The binder covered a patch of helices and connecting loops on an XRE-family helix-turn-helix domain, from a DNA-binding transcriptional regulator of an unclassified Butyrivibrio. Hydrophobic side chains lie beside charged ones on this surface, most of them acidic.

Target sequence: MKIDYVEVGKRIREFREKLDLTQEDLAFAIGTSAAYVSEMERAVKKPSLEKLYEMGEVLGVTVNDFIYPAAINDSIIAGLKSGLLKRISRYTLDEQSILLDNLDSIVNIVSTK

Starting antibody Fv: VH: EVQLVESGGGLVQPGGSLRLSCAASGFIFSNKYWHWVRQAPGKGLEWVASINDDGSDTSYADSVKGRFTISADTSKNTAYLQMNSLRAEDTAVYYCARTAGFYLLYWGQGTLVTVSS VL: DIQMTQSPSSLSASVGDRVTITCRASQSTSKLTAWYQQKPGKAPKLLIYSLGRLASGVPSRFSGSRSGTDFTLTISSLQPEDFATYYCQQAKGRRITFGQGTKVEIK

A model of the two together, with the target as the first chain:
Amino acid sequence: MKIDYVEVGKRIREFREKLDLTQEDLAFAIGTSAAYVSEMERAVKKPSLEKLYEMGEVLGVTVNDFIYPAAINDSIIAGLKSGLLKRISRYTLDEQSILLDNLDSIVNIVSTK
Amino acid sequence: EVQLVESGGGLVQPGGSLRLSCAASGFIFSNKYWHWVRQAPGKGLEWVASINDDGSDTSYADSVKGRFTISADTSKNTAYLQMNSLRAEDTAVYYCARTAGFYLLYWGQGTLVTVSS
Amino acid sequence: DIQMTQSPSSLSASVGDRVTITCRASQSTSKLTAWYQQKPGKAPKLLIYSLGRLASGVPSRFSGSRSGTDFTLTISSLQPEDFATYYCQQAKGRRITFGQGTKVEIK
Repeated sequence: MKIDYVEVGKRIREFREKLDLTQEDLAFAIGTSAAYVSEMERAVKKPSLEKLYEMGEVLGVTVNDFIYPAAINDSIIAGLKSGLLKRISRYTLDEQSILLDNLDSIVNIVSTK
Repeated sequence: EVQLVESGGGLVQPGGSLRLSCAASGFIFSNKYWHWVRQAPGKGLEWVASINDDGSDTSYADSVKGRFTISADTSKNTAYLQMNSLRAEDTAVYYCARTAGFYLLYWGQGTLVTVSS
Repeated sequence: DIQMTQSPSSLSASVGDRVTITCRASQSTSKLTAWYQQKPGKAPKLLIYSLGRLASGVPSRFSGSRSGTDFTLTISSLQPEDFATYYCQQAKGRRITFGQGTKVEIK
């Protein structure tokens, strides 16, 4: 699996903008220059693992949040949660417990690793 | 374990000078700034100065600008605060801190500077 | 520079109480804050950073939140070791600003 540094740069920018941080603000928080932050966001430079960890601590995310395809993982999980909530909301709490036990069995079957 | 040890504090007359040192030991990959923060007796925390490891980014509180100079020697893992033209209101415990950016994760125990006639 | 005004400047509370300390910035700033605990004769200790993230070893009874220019530290059930002075912190333009502190005392 190859790291997509264009996507990593996009996620750095997205997480930064959610916090109302300028590139200079993020640079100060991680001990680098605004130019370096700009270069990482534009995928001109590749952040080291240490730099990704530092940005994650500042931005309230993990290294995985920069690297993994968030749209694929997030849309799959959001779809499961939304569908489950709609379907189980019509049942009693006891019935919901039984359904969640079955969900755990299904998740175990489809999970790898 | 990460440790910061300040030294160089003491008693000095107004108009005098002191140089504070902060030596770091232990492993700190994620911490790129040195900070000096002072606390006057019975008072709150006041940020004094910051410098990044390569010395290219320094900043000072208005109350010390022009009188104090922060520096760092990364080969010795040490930061310094040169304090000139000292005044009574500079009397404080001076803490150094080393962090990634502005989050002050590691603090020294502080060194007392007393400016008195 | 941003001025940070903490309220209250001191408070008395009993073990088990919910304690709230507010820090107000003089102008709009980033969503990032830090909170520190300081006991007499000791250096400050980082409690909360970023968007309310707990520093290592900090109990889950501590939490931080933000609404506009107001930043809040909450201790959900005060413990004997929590009697201390608390400081908020903001940074903008390569400058760091602390609130004036809030002393939490035993009632």

Every structure and binding outcome here was computed, not measured. Numbering is sequential along each chain, and each round was compared with the reference, the best design up to that point.

At the start, heavy-chain Y33 and F102 and light-chain R94 gathered around target F28, while light-chain CDR-L1 lay against target K18, L19 and L21.

## Round 1: two CDR3 loops and CDR-L1

Here was the prediction for heavy-chain G101Y with light-chain S30N and K92R: binding was sharply up. Where glycine had grazed target A29, the tyrosine lay across A29, E54, E57 and V58. Light-chain N30 kept its contact with target L21 and added a hydrogen bond to D25. Light-chain R92, unlike the lysine, engaged the target, forming a salt bridge with D25 and a hydrogen bond to the D20 backbone.

The pose shifted too, bringing light-chain G93, R94 and I96 against target D25, E24 and F28, respectively. No single change could claim the credit, and all three entered the new reference.

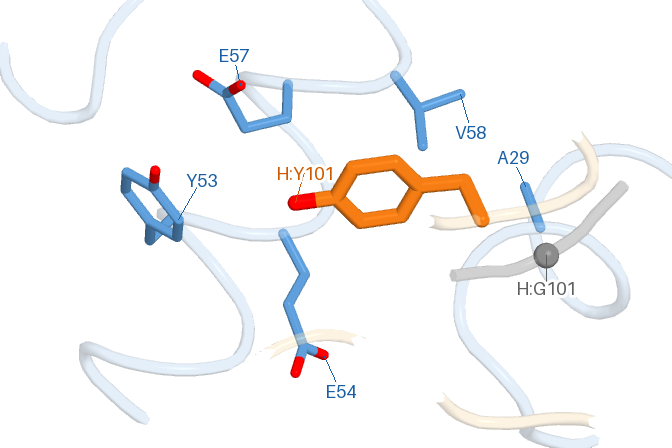
Heavy-chain G101Y near target A29, E54, E57 and V58, with the old binder laid onto the new pose, the old side chain gray, the new one orange and target residues blue. These views use one predicted model apiece and draw its polar contacts as dashes; some don't hold up in repeat predictions, and the text doesn't count them.

## Round 2: heavy-chain 32 and 102, light-chain 94

Predicted affinity for the variant with heavy-chain K32L and F102I and light-chain R94N fell steeply, and no reliable pose emerged. In the reference, heavy-chain K32 and light-chain R94 formed salt bridges with target E54 and E24, while heavy-chain F102 rested on F28 and A29. Removing two positive charges and a ring probably suited this acidic, partly oily surface poorly.

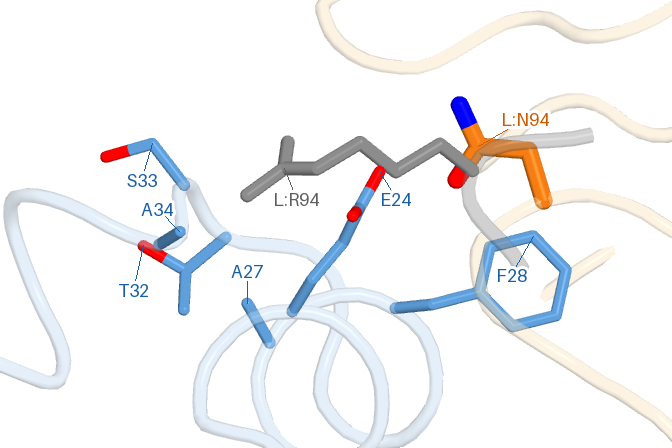
Light-chain R94N, with target E24, F28 and T32.

## Round 3: heavy-chain 29, light-chain 31 and 53

Heavy-chain F29P with light-chain K31R and R53Y was expected to weaken binding greatly. The model could not place this variant with confidence. Light-chain K31 had hydrogen-bonded to the backbone of target K18 and L19, and light-chain R53 had paired with E57. Heavy-chain F29 made little contact, though proline might have distorted its loop.

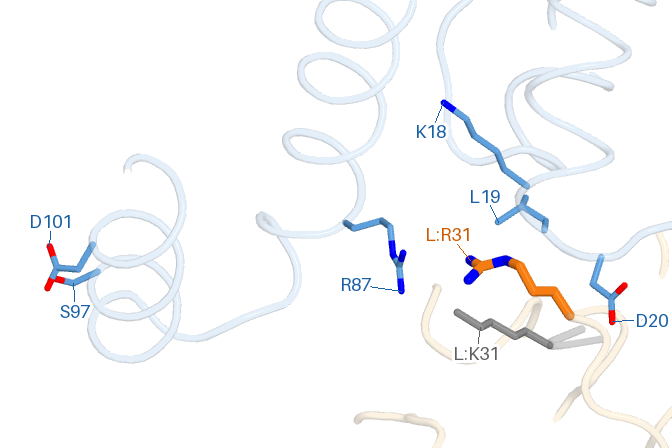
Light-chain K31R, with target K18, L19 and D20.

## Round 4: both CDR3 loops

Heavy-chain Y101E and F102L, applied with light-chain R94G, yielded a much looser predicted binder. The leucine still touched target F28 and A29, but the glutamate lost A29 and E54 and put negative charge beside E57. Glycine gave up the arginine's salt bridge, and light-chain I96 left target F28. Repulsion and lost packing both seemed likely contributors.

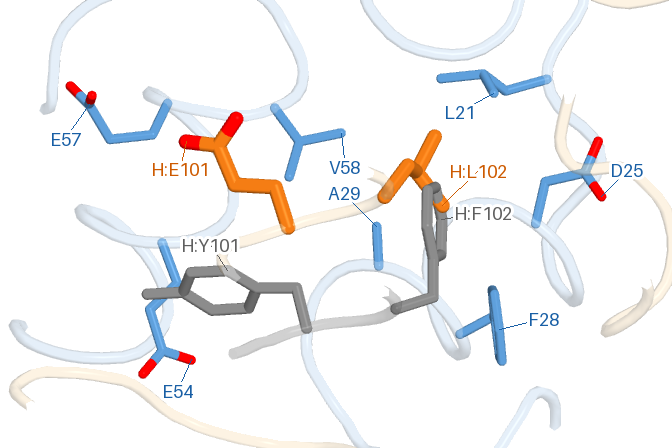
Heavy-chain Y101E and F102L, with target F28, A29, E57 and V58.

## Round 5: light-chain 93

With light-chain G93D in place, the modelled binder plausibly bound far worse. The backbone hydrogen bond to target D25 survived, but the new carboxylate sat near D25's own, suggesting repulsion. Neighboring light-chain R94 also lost its hydrogen bond to the backbone of target T32.

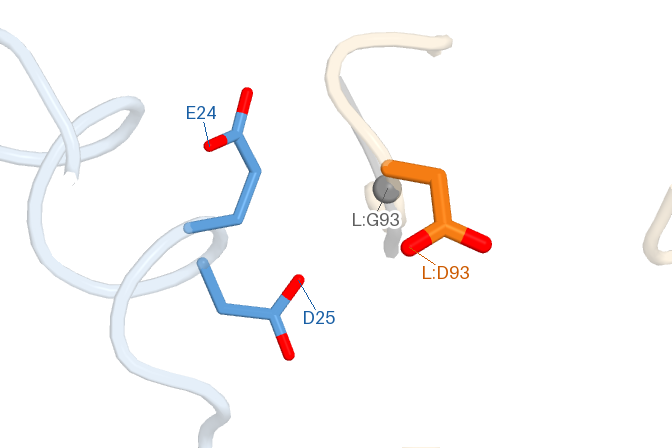
Light-chain G93D, with target E24 and D25.

## Round 6: heavy-chain 50, light-chain 52 and 93

Heavy-chain S50I with light-chain G52Y and G93Y was predicted to reduce affinity sharply. Of the original residues, only light-chain G93 had a firm contact, its backbone bond to target D25. Three small residues became bulky, so crowding was possible, but there was no dependable pose to check.

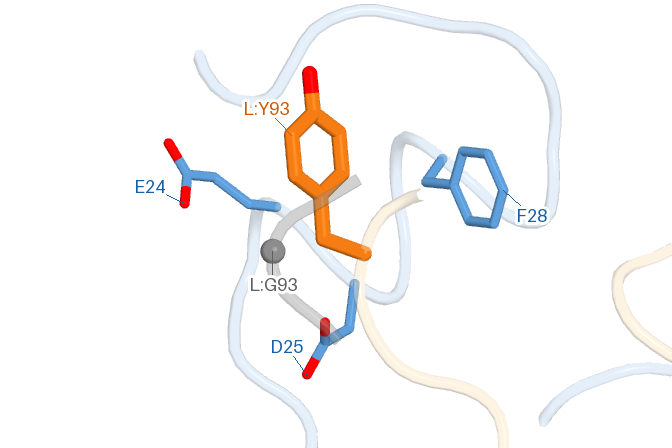
Light-chain G93Y, with target E24, D25 and F28.

## Round 7: light-chain 30, 31 and 53

The computed call for light-chain N30E, K31N and R53D was that binding was far down, with no convincing pose. Acids replaced the partners of target D25 and E57, and the lysine beside K18 and L19 was gone. This swing toward negative charge probably worked against the target's carboxylates.

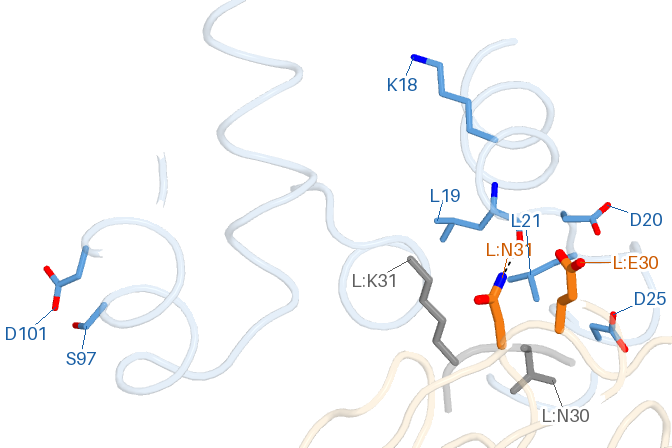
Light-chain N30E and K31N, with target K18, L19, L21 and D25.

## Round 8: heavy-chain 100

Predicted affinity for the heavy-chain A100Y variant went up. Alanine had made no lasting contact, whereas tyrosine, long and tipped with a hydroxyl, hydrogen-bonded to target E57. Light-chain R53 lost its salt bridge to that same glutamate, apparently an affordable trade. This design became the reference.

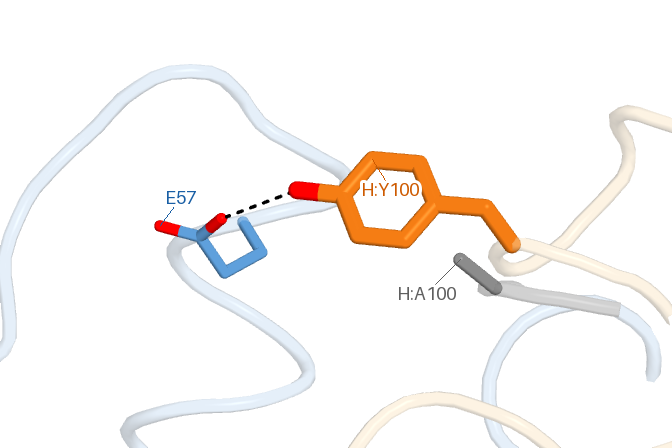
Heavy-chain A100Y, with target E57.

## Round 9: heavy-chain 100, light-chain 94 and 96

Heavy-chain Y100L with light-chain R94G and I96F was expected to weaken binding. Leucine could not supply the hydrogen bond to target E57, and glycine surrendered the arginine's bonds to E24 and T32. Light-chain F96 leaned on target F28 as isoleucine had, so the missing polar contacts seemed the likelier cause.

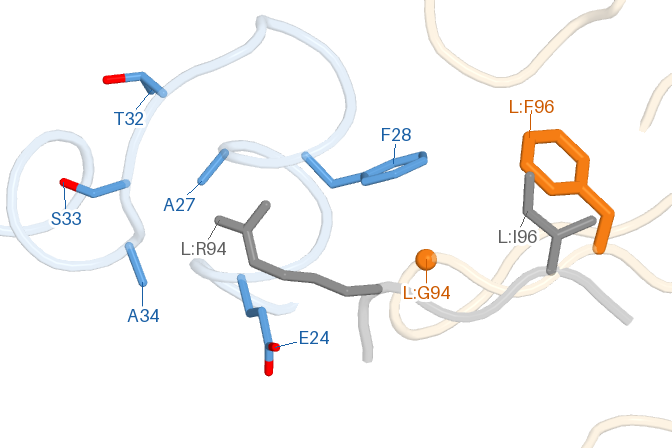
Light-chain R94G and I96F, with target E24, F28 and T32.

## Round 10: light-chain 91

Light-chain A91H yielded a far looser binder in the prediction. Alanine had only brushed target D25 and F28, while histidine pressed against D25. Light-chain R92 gained a contact with target T22, but light-chain R94 lost its packing on E24 and its bond to T32, and heavy-chain Y33 left G31. The ring may have been too large to let its neighbors settle.

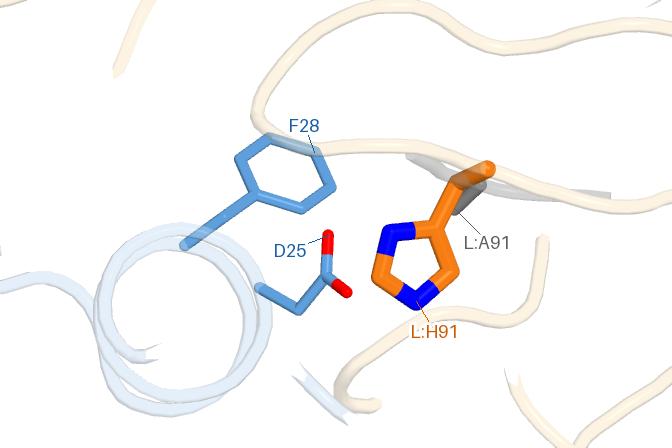
Light-chain A91H, with target D25 and F28.

## Round 11: heavy-chain 29, light-chain 94 and 96

With heavy-chain F29L and light-chain R94A and I96V in place, the modelled binder plausibly bound worse. Neither heavy-chain residue 29 held the target. On the light chain, A94 retained only target F28, and the shorter V96 no longer reached that ring. The pose moved, restoring the salt bridge from light-chain R53 to target E57 but breaking that from heavy-chain K32 to E54.

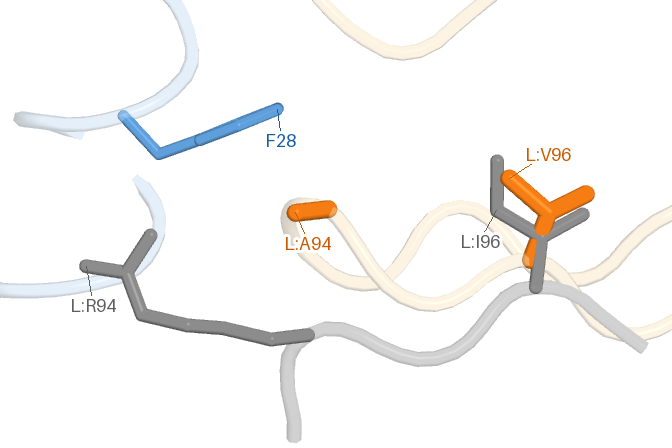
Light-chain R94A and I96V near target F28, with the old binder laid onto the new pose.

## Round 12: heavy-chain 100 and 101, light-chain 93

Heavy-chain Y100A and Y101G with light-chain G93S were predicted to reduce affinity. Without the tyrosines, these heavy-chain positions lost target E54, E57 and V58, leaving a backbone hydrogen bond to A29. The serine kept the backbone bond to target D25, but light-chain N30 and R94 each lost a hydrogen bond, so the cost may have been shared between the chains.

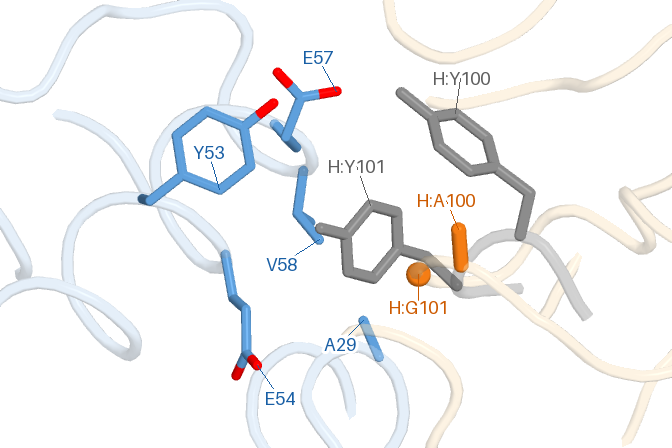
Heavy-chain Y101G and Y100A, with target A29, E54, E57 and V58.

## Round 13: light-chain 93 revisited

For light-chain G93D, now alongside heavy-chain Y100, the prediction was that binding was down. Aspartate again preserved the backbone bond while placing a like charge beside target D25. This time light-chain R94 kept its bond to target T32, which might explain the smaller penalty than in round 5.

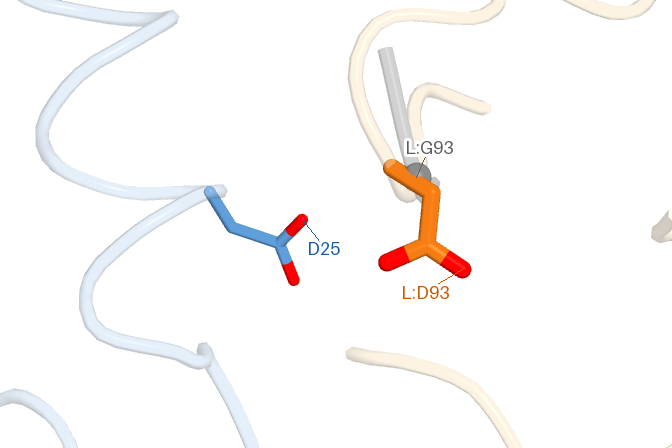
Light-chain G93D near target D25, with the old binder laid onto the new pose.

## Round 14: light-chain 94

Predicted affinity for light-chain R94G alone dropped steeply. Arginine had packed against target E24 and F28, formed a salt bridge with E24 and hydrogen-bonded to the T32 backbone. Glycine merely skimmed F28, and a new contact between heavy-chain F102 and target V58 did not compensate. Arginine's long stem and charged tip probably both mattered, though the contacts left it unclear why round 9, which included this change, cost less.

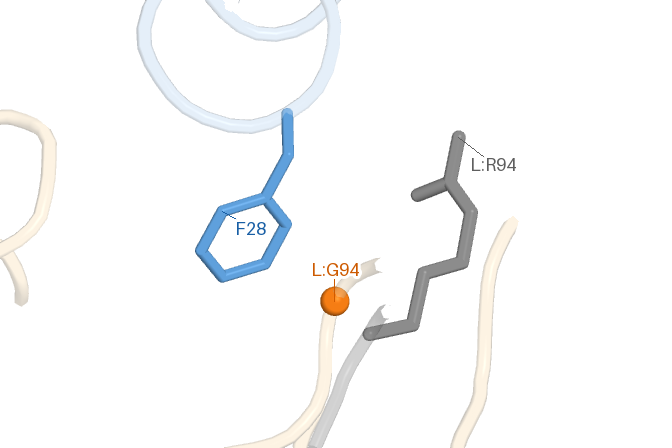
Light-chain R94G near target F28, with the old binder laid onto the new pose.

## Round 15: heavy-chain 100 revisited

Heavy-chain Y100T was expected to weaken binding. Threonine lost the hydrogen bond to target E57 and made only glancing contact with A29. It too has a hydroxyl, so the position appeared to need reach as well as a hydrogen-bond donor.

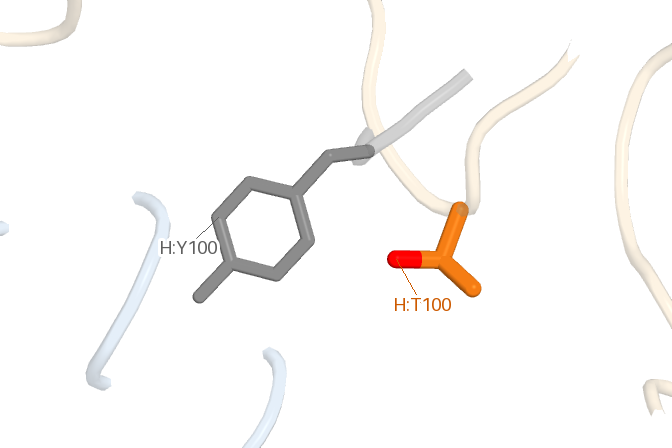
Heavy-chain Y100T, with the old binder laid onto the new pose and no target residue close enough to draw.

## Round 16: heavy-chain 33 and 101, light-chain 29

Heavy-chain Y33N and Y101E with light-chain T29K yielded a looser predicted binder. The asparagine lost target G31 but stayed on F28 and hydrogen-bonded to its backbone, while the lysine made fuller contact with D20 than threonine had. The glutamate again sat beside target E57, and light-chain N30 lost its bond to D25. Those drawbacks probably outweighed the added contacts.

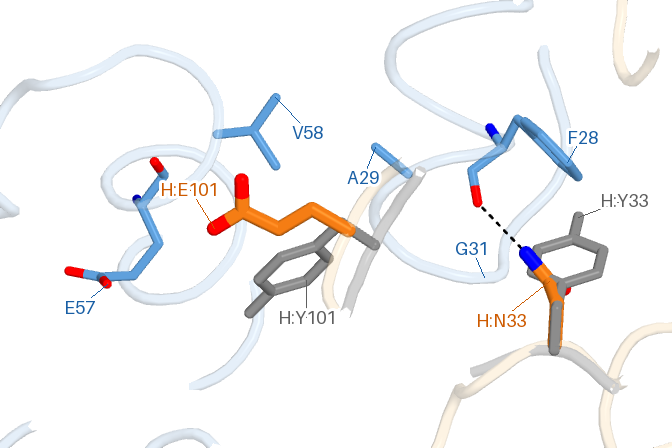
Heavy-chain Y33N and Y101E near target F28, G31 and E57, with the old binder laid onto the new pose.

## What the predictions favor

The best design came from round 8 and carried heavy-chain A100Y and G101Y with light-chain S30N and K92R. It was predicted to bind far better than the start, with moderate confidence in its interface.

Final sequence: VH: EVQLVESGGGLVQPGGSLRLSCAASGFIFSNKYWHWVRQAPGKGLEWVASINDDGSDTSYADSVKGRFTISADTSKNTAYLQMNSLRAEDTAVYYCARTYYFYLLYWGQGTLVTVSS VL: DIQMTQSPSSLSASVGDRVTITCRASQSTNKLTAWYQQKPGKAPKLLIYSLGRLASGVPSRFSGSRSGTDFTLTISSLQPEDFATYYCQQARGRRITFGQGTKVEIK

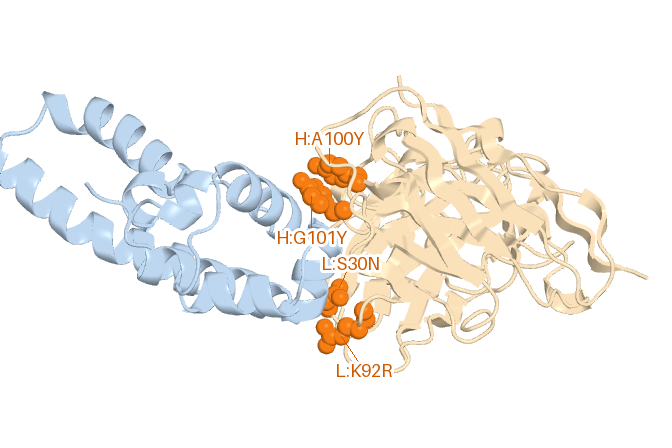
The final complex, with the target pale blue, the binder pale orange and side chains that differ from the start as orange spheres.

The predictions favored covering the target's hydrophobic residues while giving its acids positive or hydrogen-bonding partners. Heavy-chain Y33 and F102 and light-chain I96 surrounded target F28, heavy-chain Y101 spanned A29 to V58, and light-chain K31, L32 and L51 covered the patch at L19 and L21. Target D25 took light-chain N30 and R92, and E54 took heavy-chain K32. None of these binder residues was tested alone.

The clearest support was for arginine at light-chain 94, reaching target E24, F28 and T32, and for tyrosine at heavy-chain 100, reaching E57. The models also preferred small residues at light-chain 91 and 93. They argued against bulk at those two sites, against shortening the side chains that reached the target's acids, and against placing a carboxylate beside target D25 or, probably, E57.